The target is a DUF1795 domain-containing protein from Blastopirellula retiformator.

Target sequence: MQLVTYHGARHPFAVDLPTHNVVIFQHGSDTVYQWAPGPGGGPNARTVDRRFLFRVVHHHRLPGEGDLAAIERLEQTHNIGWPGRAFPPERIARTTPTIDGYRAVDRQLIGDNSMVWMSLSVAHPSGIYHLQGMGRPTDVTSTEFEAIKNSFRFTR

Starting nanobody, numbered sequentially along its chain: QVQLQESGGGLVQAGGSLRLSCAASGTTVSDNVNGWYRQAPGKERELVASISEDDITNYADSVKGRFTISRDNAKNTVYLQMNSLKPEDTAVYYCAVIEVDYRDLFSLYYYWGQGTQVTVSS

Computed backbone of the complex, before any changes:
Amino acid sequence: MQLVTYHGARHPFAVDLPTHNVVIFQHGSDTVYQWAPGPGGGPNARTVDRRFLFRVVHHHRLPGEGDLAAIERLEQTHNIGWPGRAFPPERIARTTPTIDGYRAVDRQLIGDNSMVWMSLSVAHPSGIYHLQGMGRPTDVTSTEFEAIKNSFRFTR
Amino acid sequence: QVQLQESGGGLVQAGGSLRLSCAASGTTVSDNVNGWYRQAPGKERELVASISEDDITNYADSVKGRFTISRDNAKNTVYLQMNSLKPEDTAVYYCAVIEVDYRDLFSLYYYWGQGTQVTVSS
């Protein structure tokens, strides 16, 4: 898989993706950068692209809020990437790595090979960035998602 | 029914300018994400520019600084101003209205126009 660099249009991040086909939209006060594999269809046709999902969600921080406290608040109130609320806690392994020098919470699904899955929250002065990916093993591999995740960085 | 009609394509010399228009009916452009995509022969359709409901713009690297997406809500019309055109910009350009389904994992539903040919001669 060959990746190309996408630079966040409104926020200071970069991530490598299969294409530059990123749709940006708002959900409440959050900004969603959603990658789509490539739209098709004829004139006036309605098409849906659901084969695999990847997005970066920017969330605002509260004044004076600590890094992990911000991530924990969002887990409780914003269903950050649904993985934290969609699976029982014993199926989610949480670690607290550093990503590009910033504190993060990484979440991995335990014991399920039916889905390739990503959930990573990174605390940056400009906001909390949530990387979310999901797909079938036939459509995306864990190696491919790891490559996308490992490419995420801040551009300041 | 959603209907999108592109106009403004044509033949232009390298370095020239064109303005594409996309008139929409059956939907409100300001309530959705709007995009311009292009497809050259033998290539996949690619995003050129998009504008969100809240006017956040996004551009392919190959067109940044040369192309500008905008819309006129009173005319329910989306525009693509294309400056400093290059032969590599030659493609069929498609207008899209993109509906986000917030209840279905933010699924993207695309409505497309017929396309307008842009040809840039050297």

All structures and binding effects described here were computed, and none has been tested by experiment.

The first design put tryptophan in place of Ser50, a CDR2 residue that only grazed the target's Val22. In this variant, the predicted association was far weaker than in the starting design. No reliable pose emerged, perhaps because the site had no room for an indole ring.

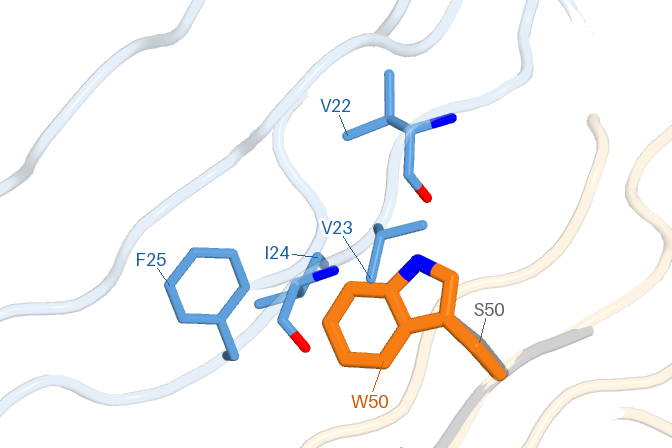
Tryptophan in place of Ser50, overlaid on the earlier pose near target Val22 and Val23, with the old side chain gray, the new one orange and target residues blue. Only one of the repeated predictions is pictured each time, with dashes for its possible hydrogen bonds; the discussion ignores those that don't recur across predictions.

Next, phenylalanine replaced Leu108 and threonine replaced Tyr111, both in CDR3. The leucine had rested on target Val23, while the tyrosine had packed against and hydrogen-bonded to target Arg46. Versus the starting design, the pair was predicted to bind much worse. Phe108 added contacts with target Gln34, Ala36 and Asp49, but Thr111 scarcely reached Arg46, and the binder's Tyr102 and Phe106 left target Phe25. Those losses may have outweighed the gains.

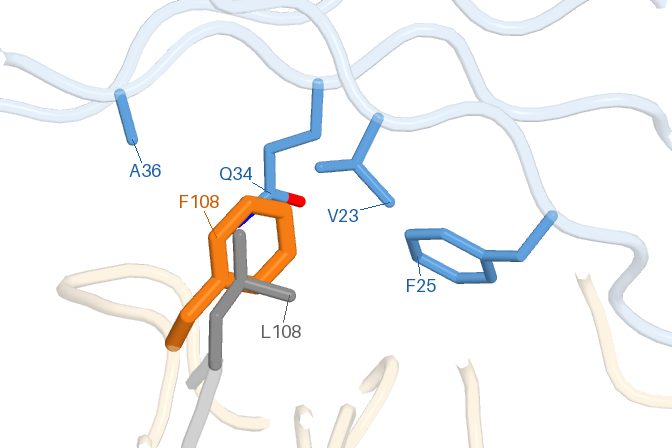
Phenylalanine in place of Leu108, with target Val23, Gln34 and Ala36.

Isoleucine in place of Val33 in CDR1 was paired with aspartate in place of Phe106 in CDR3. The valine had touched target Val23; the phenylalanine had lain against target Phe25, His27 and Arg55. With these substitutions, the binder was expected to bind more tightly, and this became the working design. The larger Ile33 reached Phe25 as well as Val23, while Asp106 gave up His27 and formed a salt bridge with Arg55. Either could have helped, and this comparison could not separate them.

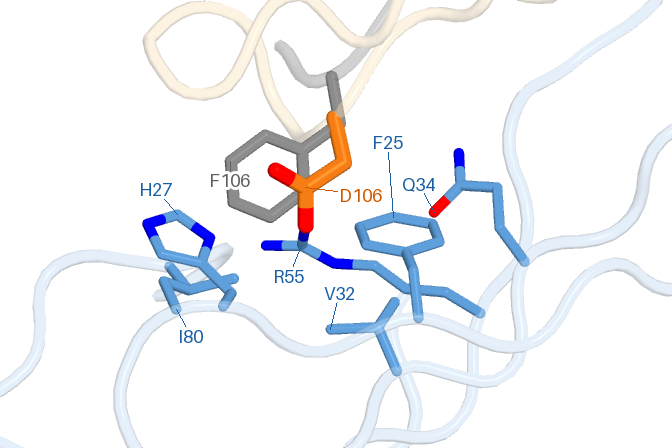
Aspartate in place of Phe106, with target Phe25, His27 and Arg55.

Phenylalanine was then tried in place of Ser52, a CDR2 residue lying against target Phe25. The prediction came out far worse than for the working design. The complex had no dependable pose, suggesting that a ring could not fit where serine already met the target.

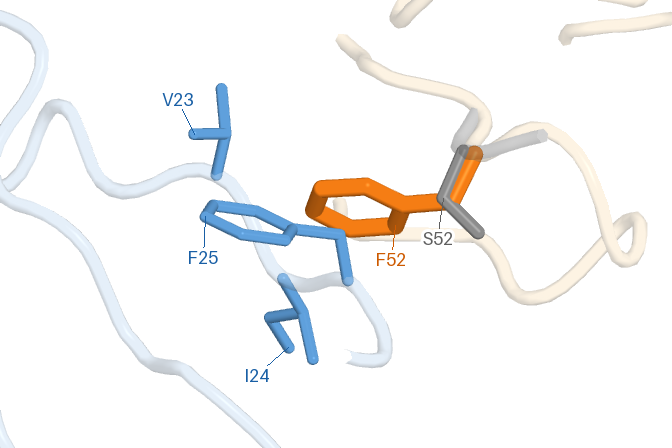
Phenylalanine in place of Ser52, overlaid on the earlier pose near target Ile24 and Phe25.

Another design put leucine in place of Ser52 and arginine in place of Tyr109, a CDR3 residue that had covered target Arg46 and Val48. The predicted consequence was greatly weakened binding. No pose was convincing. Leucine may have crowded target Phe25, or the new positive charge may have repelled Arg46.

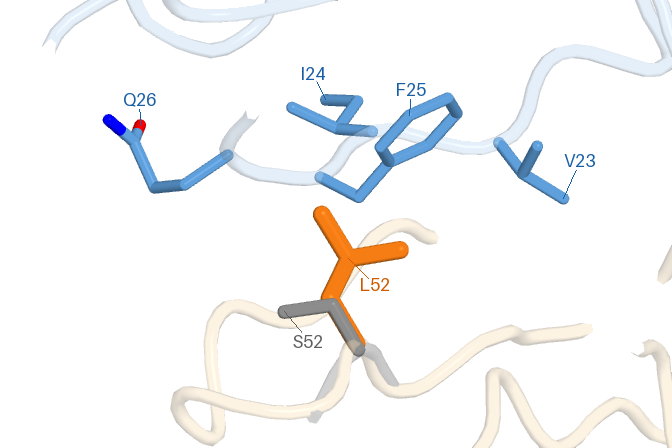
Leucine in place of Ser52, overlaid on the earlier pose near target Phe25 and Gln26.

Histidine in place of Leu105 came with asparagine in place of Tyr111. The CDR3 leucine had touched target Leu53 and Met134, and the tyrosine target Arg46. The modelled association was about as strong as in the working design, which was retained. His105 shifted to target Arg51, and Asn111 kept a hydrogen bond to Arg46, which perhaps mattered more than the ring's packing.

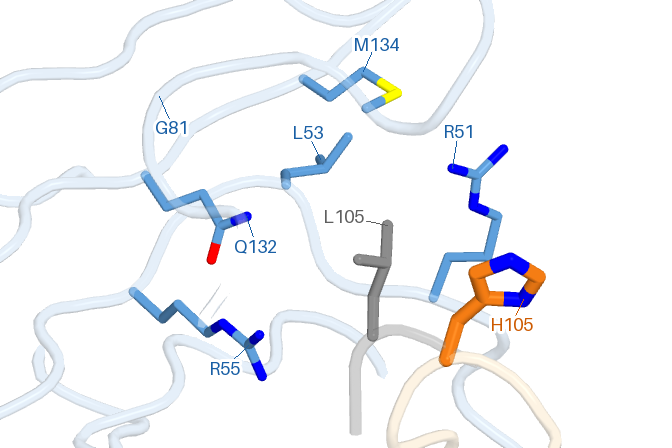
Histidine in place of Leu105, with target Arg51, Leu53 and Met134.

Leucine was substituted for Asp54, which sat in CDR2 against target Gln26. Versus the working design, it was predicted to bind about equally well and was not adopted. Leucine made the same contact, so the negative charge appeared dispensable.

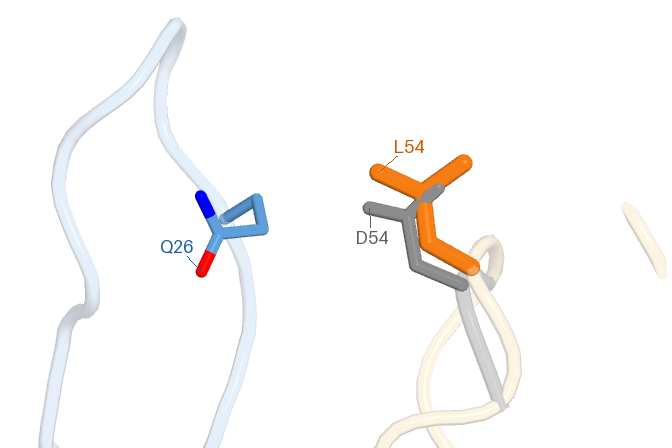
Leucine in place of Asp54, with target Gln26.

Tyrosine then replaced Ser50, which had brushed target Val22 and Val23, and phenylalanine replaced Tyr111, the partner of target Arg46. With both, the binder was expected to bind far less tightly. No trustworthy pose was found. Bulk at position 50 was a plausible cause, although removing the hydroxyl at 111 could also have contributed.

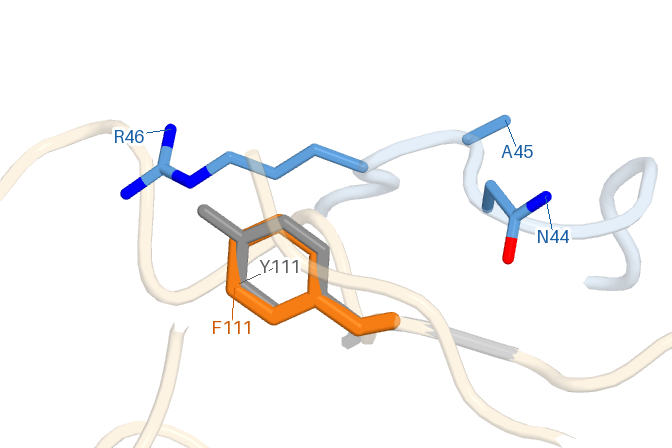
Phenylalanine in place of Tyr111, overlaid on the earlier pose near target Ala45 and Arg46.

Methionine in place of Ile33, which had spanned target Val23 and Phe25, was combined with asparagine in place of the lightly contacting Ser50. The computed result was much worse than for the working design. Met33 kept both partners, and Asn50 hydrogen-bonded to the backbone of target Val22, while framework contacts rearranged. These contacts did not explain the drop.

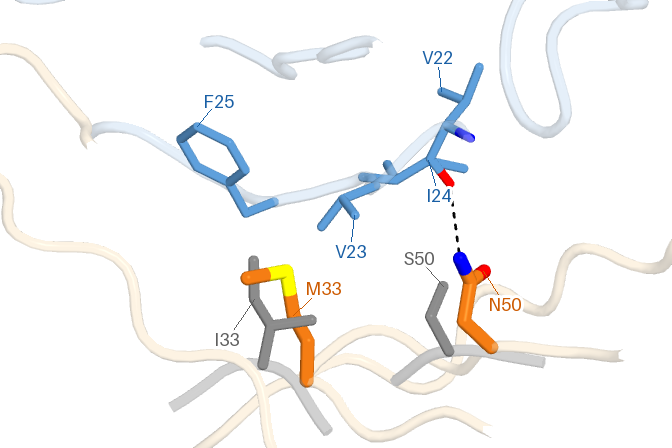
Methionine in place of Ile33 and asparagine in place of Ser50, with target Val22, Val23 and Phe25.

The next design carried asparagine in place of Ile56 and glutamine in place of Leu108. The CDR2 isoleucine had nestled against target Arg10, Ile24, Phe25 and Gln26, and the leucine now lay on target Gln34 and Ala36. The expected consequence was sharply weakened binding. No pose could be assigned with confidence. Both substitutions put polar amides where hydrocarbon had packed, probably making these surfaces costlier to bury.

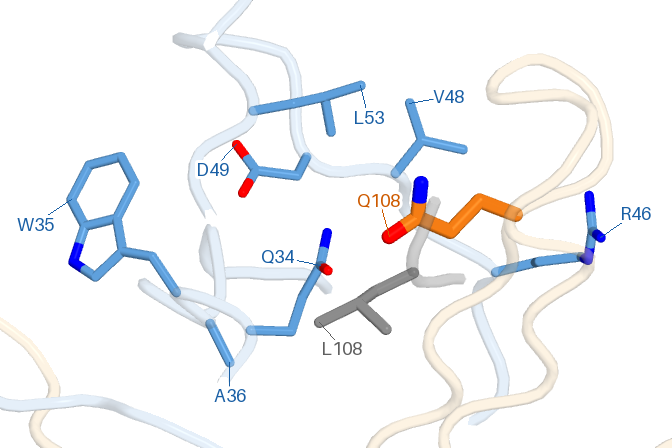
Glutamine in place of Leu108, overlaid on the earlier pose near target Gln34 and Ala36.

Leucine was placed at Tyr102, whose ring in CDR3 had met target Phe25 and His27. In this variant, predicted binding was about as strong as in the working design, which stayed unchanged. Leu102 kept both partners and reached target Arg55, while the binder's Asp106 lost its salt bridge and backbone hydrogen bond. An aliphatic side chain apparently sufficed here.

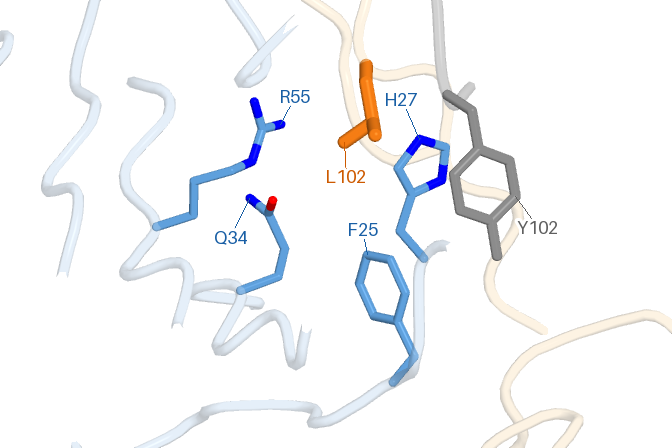
Leucine in place of Tyr102, with the old binder overlaid on the new pose near target Phe25, His27 and Arg55.

Proline was tried in place of Tyr109, the residue covering target Arg46 and Val48. Versus the working design, it was predicted to bind far worse. Pro109 touched only Arg46, and the binder's framework Glu46 lost target His20. Proline's short reach and constrained backbone probably suited this stretch of CDR3 poorly.

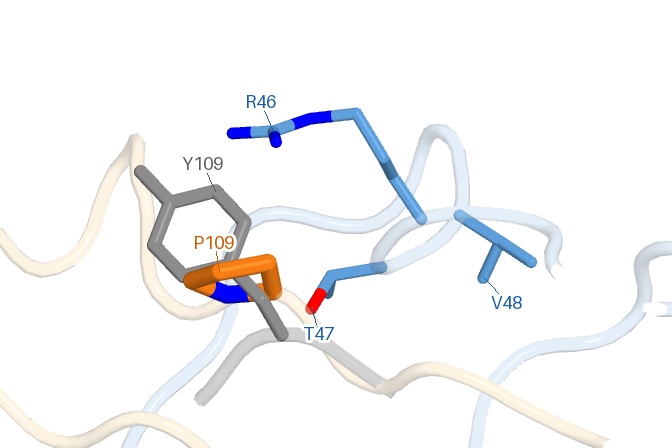
Proline in place of Tyr109, with target Arg46, Thr47 and Val48.

Phenylalanine then replaced Asn58 in CDR2, which had touched target Ile24 and hydrogen-bonded to the backbone of target Val22. With this substitution, the binder was expected to bind much less tightly. The ring packed against target Tyr6 and Ile24 but could not supply the hydrogen bond, likely leaving a polar group on the target's strand unsatisfied.

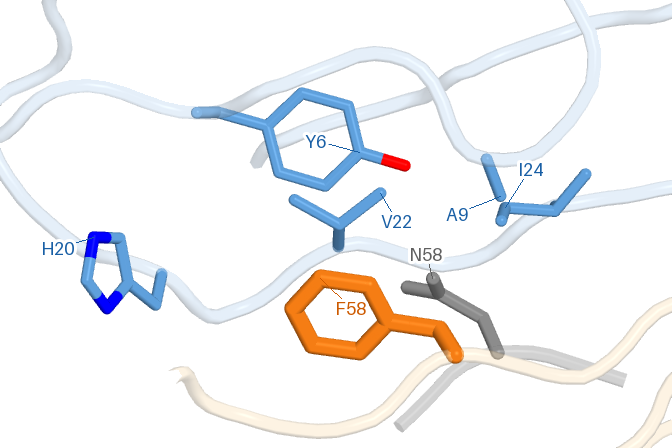
Phenylalanine in place of Asn58, with target Tyr6, Val22 and Ile24.

Glycine in place of Ser50, near target Val22 and Val23, accompanied lysine in place of Leu108, which had rested on target Gln34 and Ala36. The prediction was far worse than for the working design. The pose was unresolved. Glycine could not have caused crowding, but it may have loosened the binder's strand, or lysine may have brought a charge into a packed site.

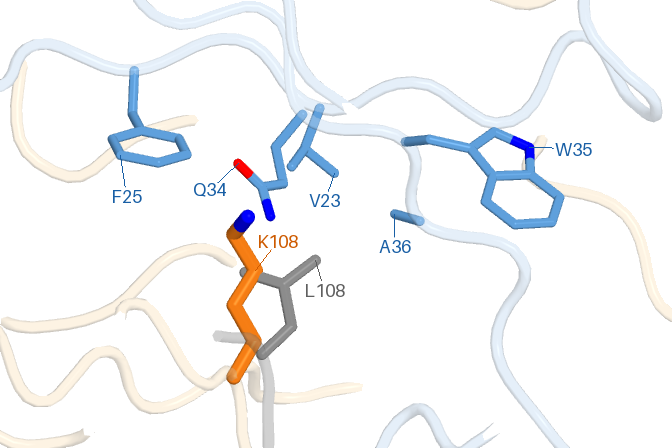
Lysine in place of Leu108, overlaid on the earlier pose near target Gln34 and Ala36.

Tyrosine replaced Ser52, beside target Phe25, while valine replaced Ile98, a CDR3 residue that just skimmed target Val23. The modelled consequence was severely weakened binding. The nanobody took a different pose, with Tyr52 against target Arg136 and hydrogen-bonded to the backbone of target Ser114, and Val98 making no consistent contact. As with phenylalanine and leucine, position 52 seemed unable to hold a larger residue in the original arrangement.

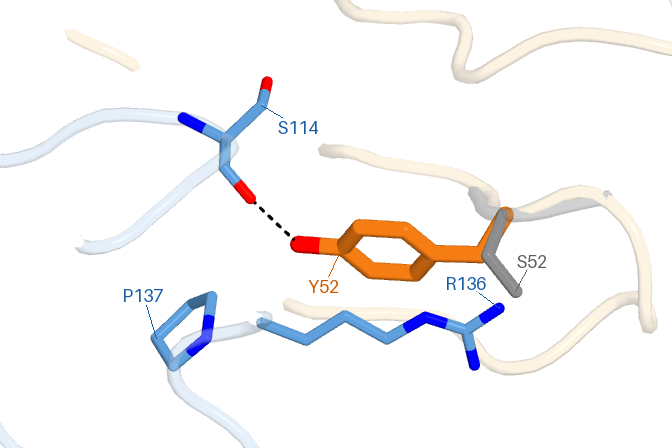
Tyrosine in place of Ser52, with the old binder overlaid on the new pose near target Ser114 and Arg136.

In CDR3, histidine was put in place of Ser107 and asparagine in place of Tyr110. The serine had hardly touched target Gln34 and Leu53; the tyrosine had lain on target Gly38 and Pro39, hydrogen-bonding to the Gly38 backbone. This variant's predicted association was far weaker than the working design's. His107 only grazed target Arg50, Asn110 traded Gly38 for target Asp49, and the binder's Asp106 lost its salt bridge. Removing the ring from the glycine-rich loop was one possible cause.

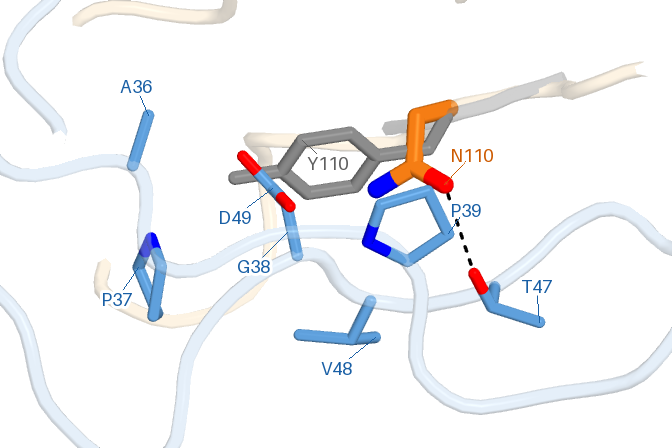
Asparagine in place of Tyr110, with target Gly38, Pro39 and Asp49.

Phenylalanine was then put back in place of Asp106, which had touched target Phe25 and formed a salt bridge with target Arg55. Versus the working design, this was predicted to bind better, and it became the new working design. Phe106 packed against Phe25, Arg55 and target His27 and kept the backbone hydrogen bond to target Gln34. Broad ring packing was apparently worth more than an ion pair, which must pay to shed water. The earlier gain therefore traced to Ile33.

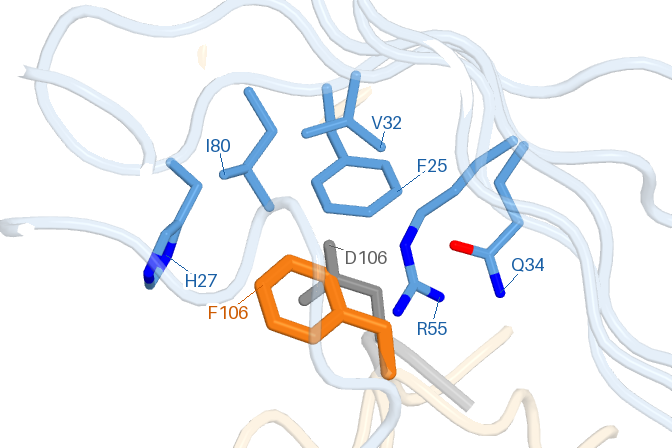
Phenylalanine in place of Asp106, with target Phe25, His27 and Arg55.

On this background, proline was put in place of Tyr109, which still lay over target Arg46 and Val48. With proline, the binder was expected to bind far less tightly. The Val48 contact and the framework's hold on target His20 disappeared again, suggesting that proline's cost did not depend on position 106.

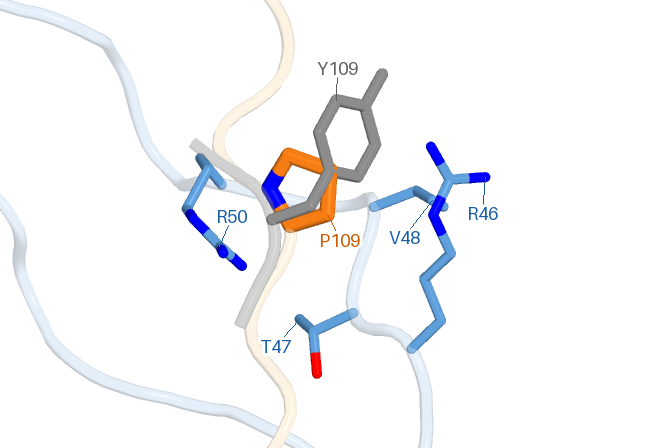
Proline in place of Tyr109, with target Arg46, Val48 and Arg50.

The best design overall differed from the start only by isoleucine in place of Val33. It was predicted to bind far better than the start, with a confidently modelled interface.

Final sequence: QVQLQESGGGLVQAGGSLRLSCAASGTTVSDNINGWYRQAPGKERELVASISEDDITNYADSVKGRFTISRDNAKNTVYLQMNSLKPEDTAVYYCAVIEVDYRDLFSLYYYWGQGTQVTVSS

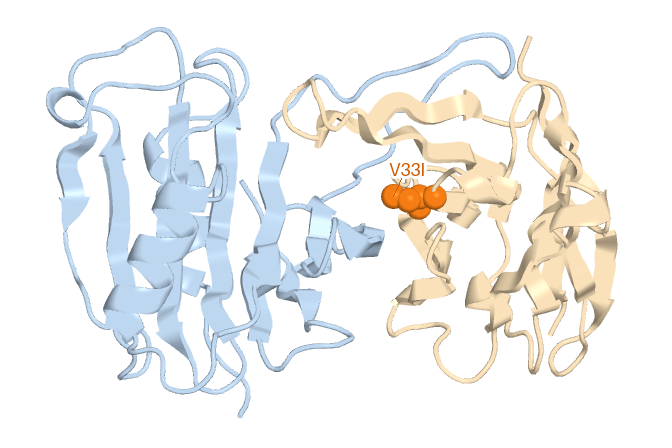
The whole final complex, with the target pale blue, the binder pale orange and the side chain that differs from the start as orange spheres.

The predictions favored hydrophobic cover over the target's strand around Val23 and Phe25: isoleucine at binder position 33, phenylalanine rather than aspartate at 106, and tyrosine or leucine at 102. Alongside these, they favored small serines at 50 and 52 and an asparagine at 58 to hydrogen-bond with the target's backbone. Further along CDR3, they favored Tyr109 over the target's Arg46 and Val48. Evidence from paired substitutions, and so less certain, supported keeping the binder's Ile56 and Leu108 nonpolar, Tyr110 against the target's glycine-rich loop, and a hydrogen-bonding partner for target Arg46 at 111. Binder positions 54 and 105 appeared more tolerant. The choices to avoid, according to the predictions, were bulk at 50 or 52, proline at 109, and trading the hydrogen bond at 58 for a hydrophobic ring.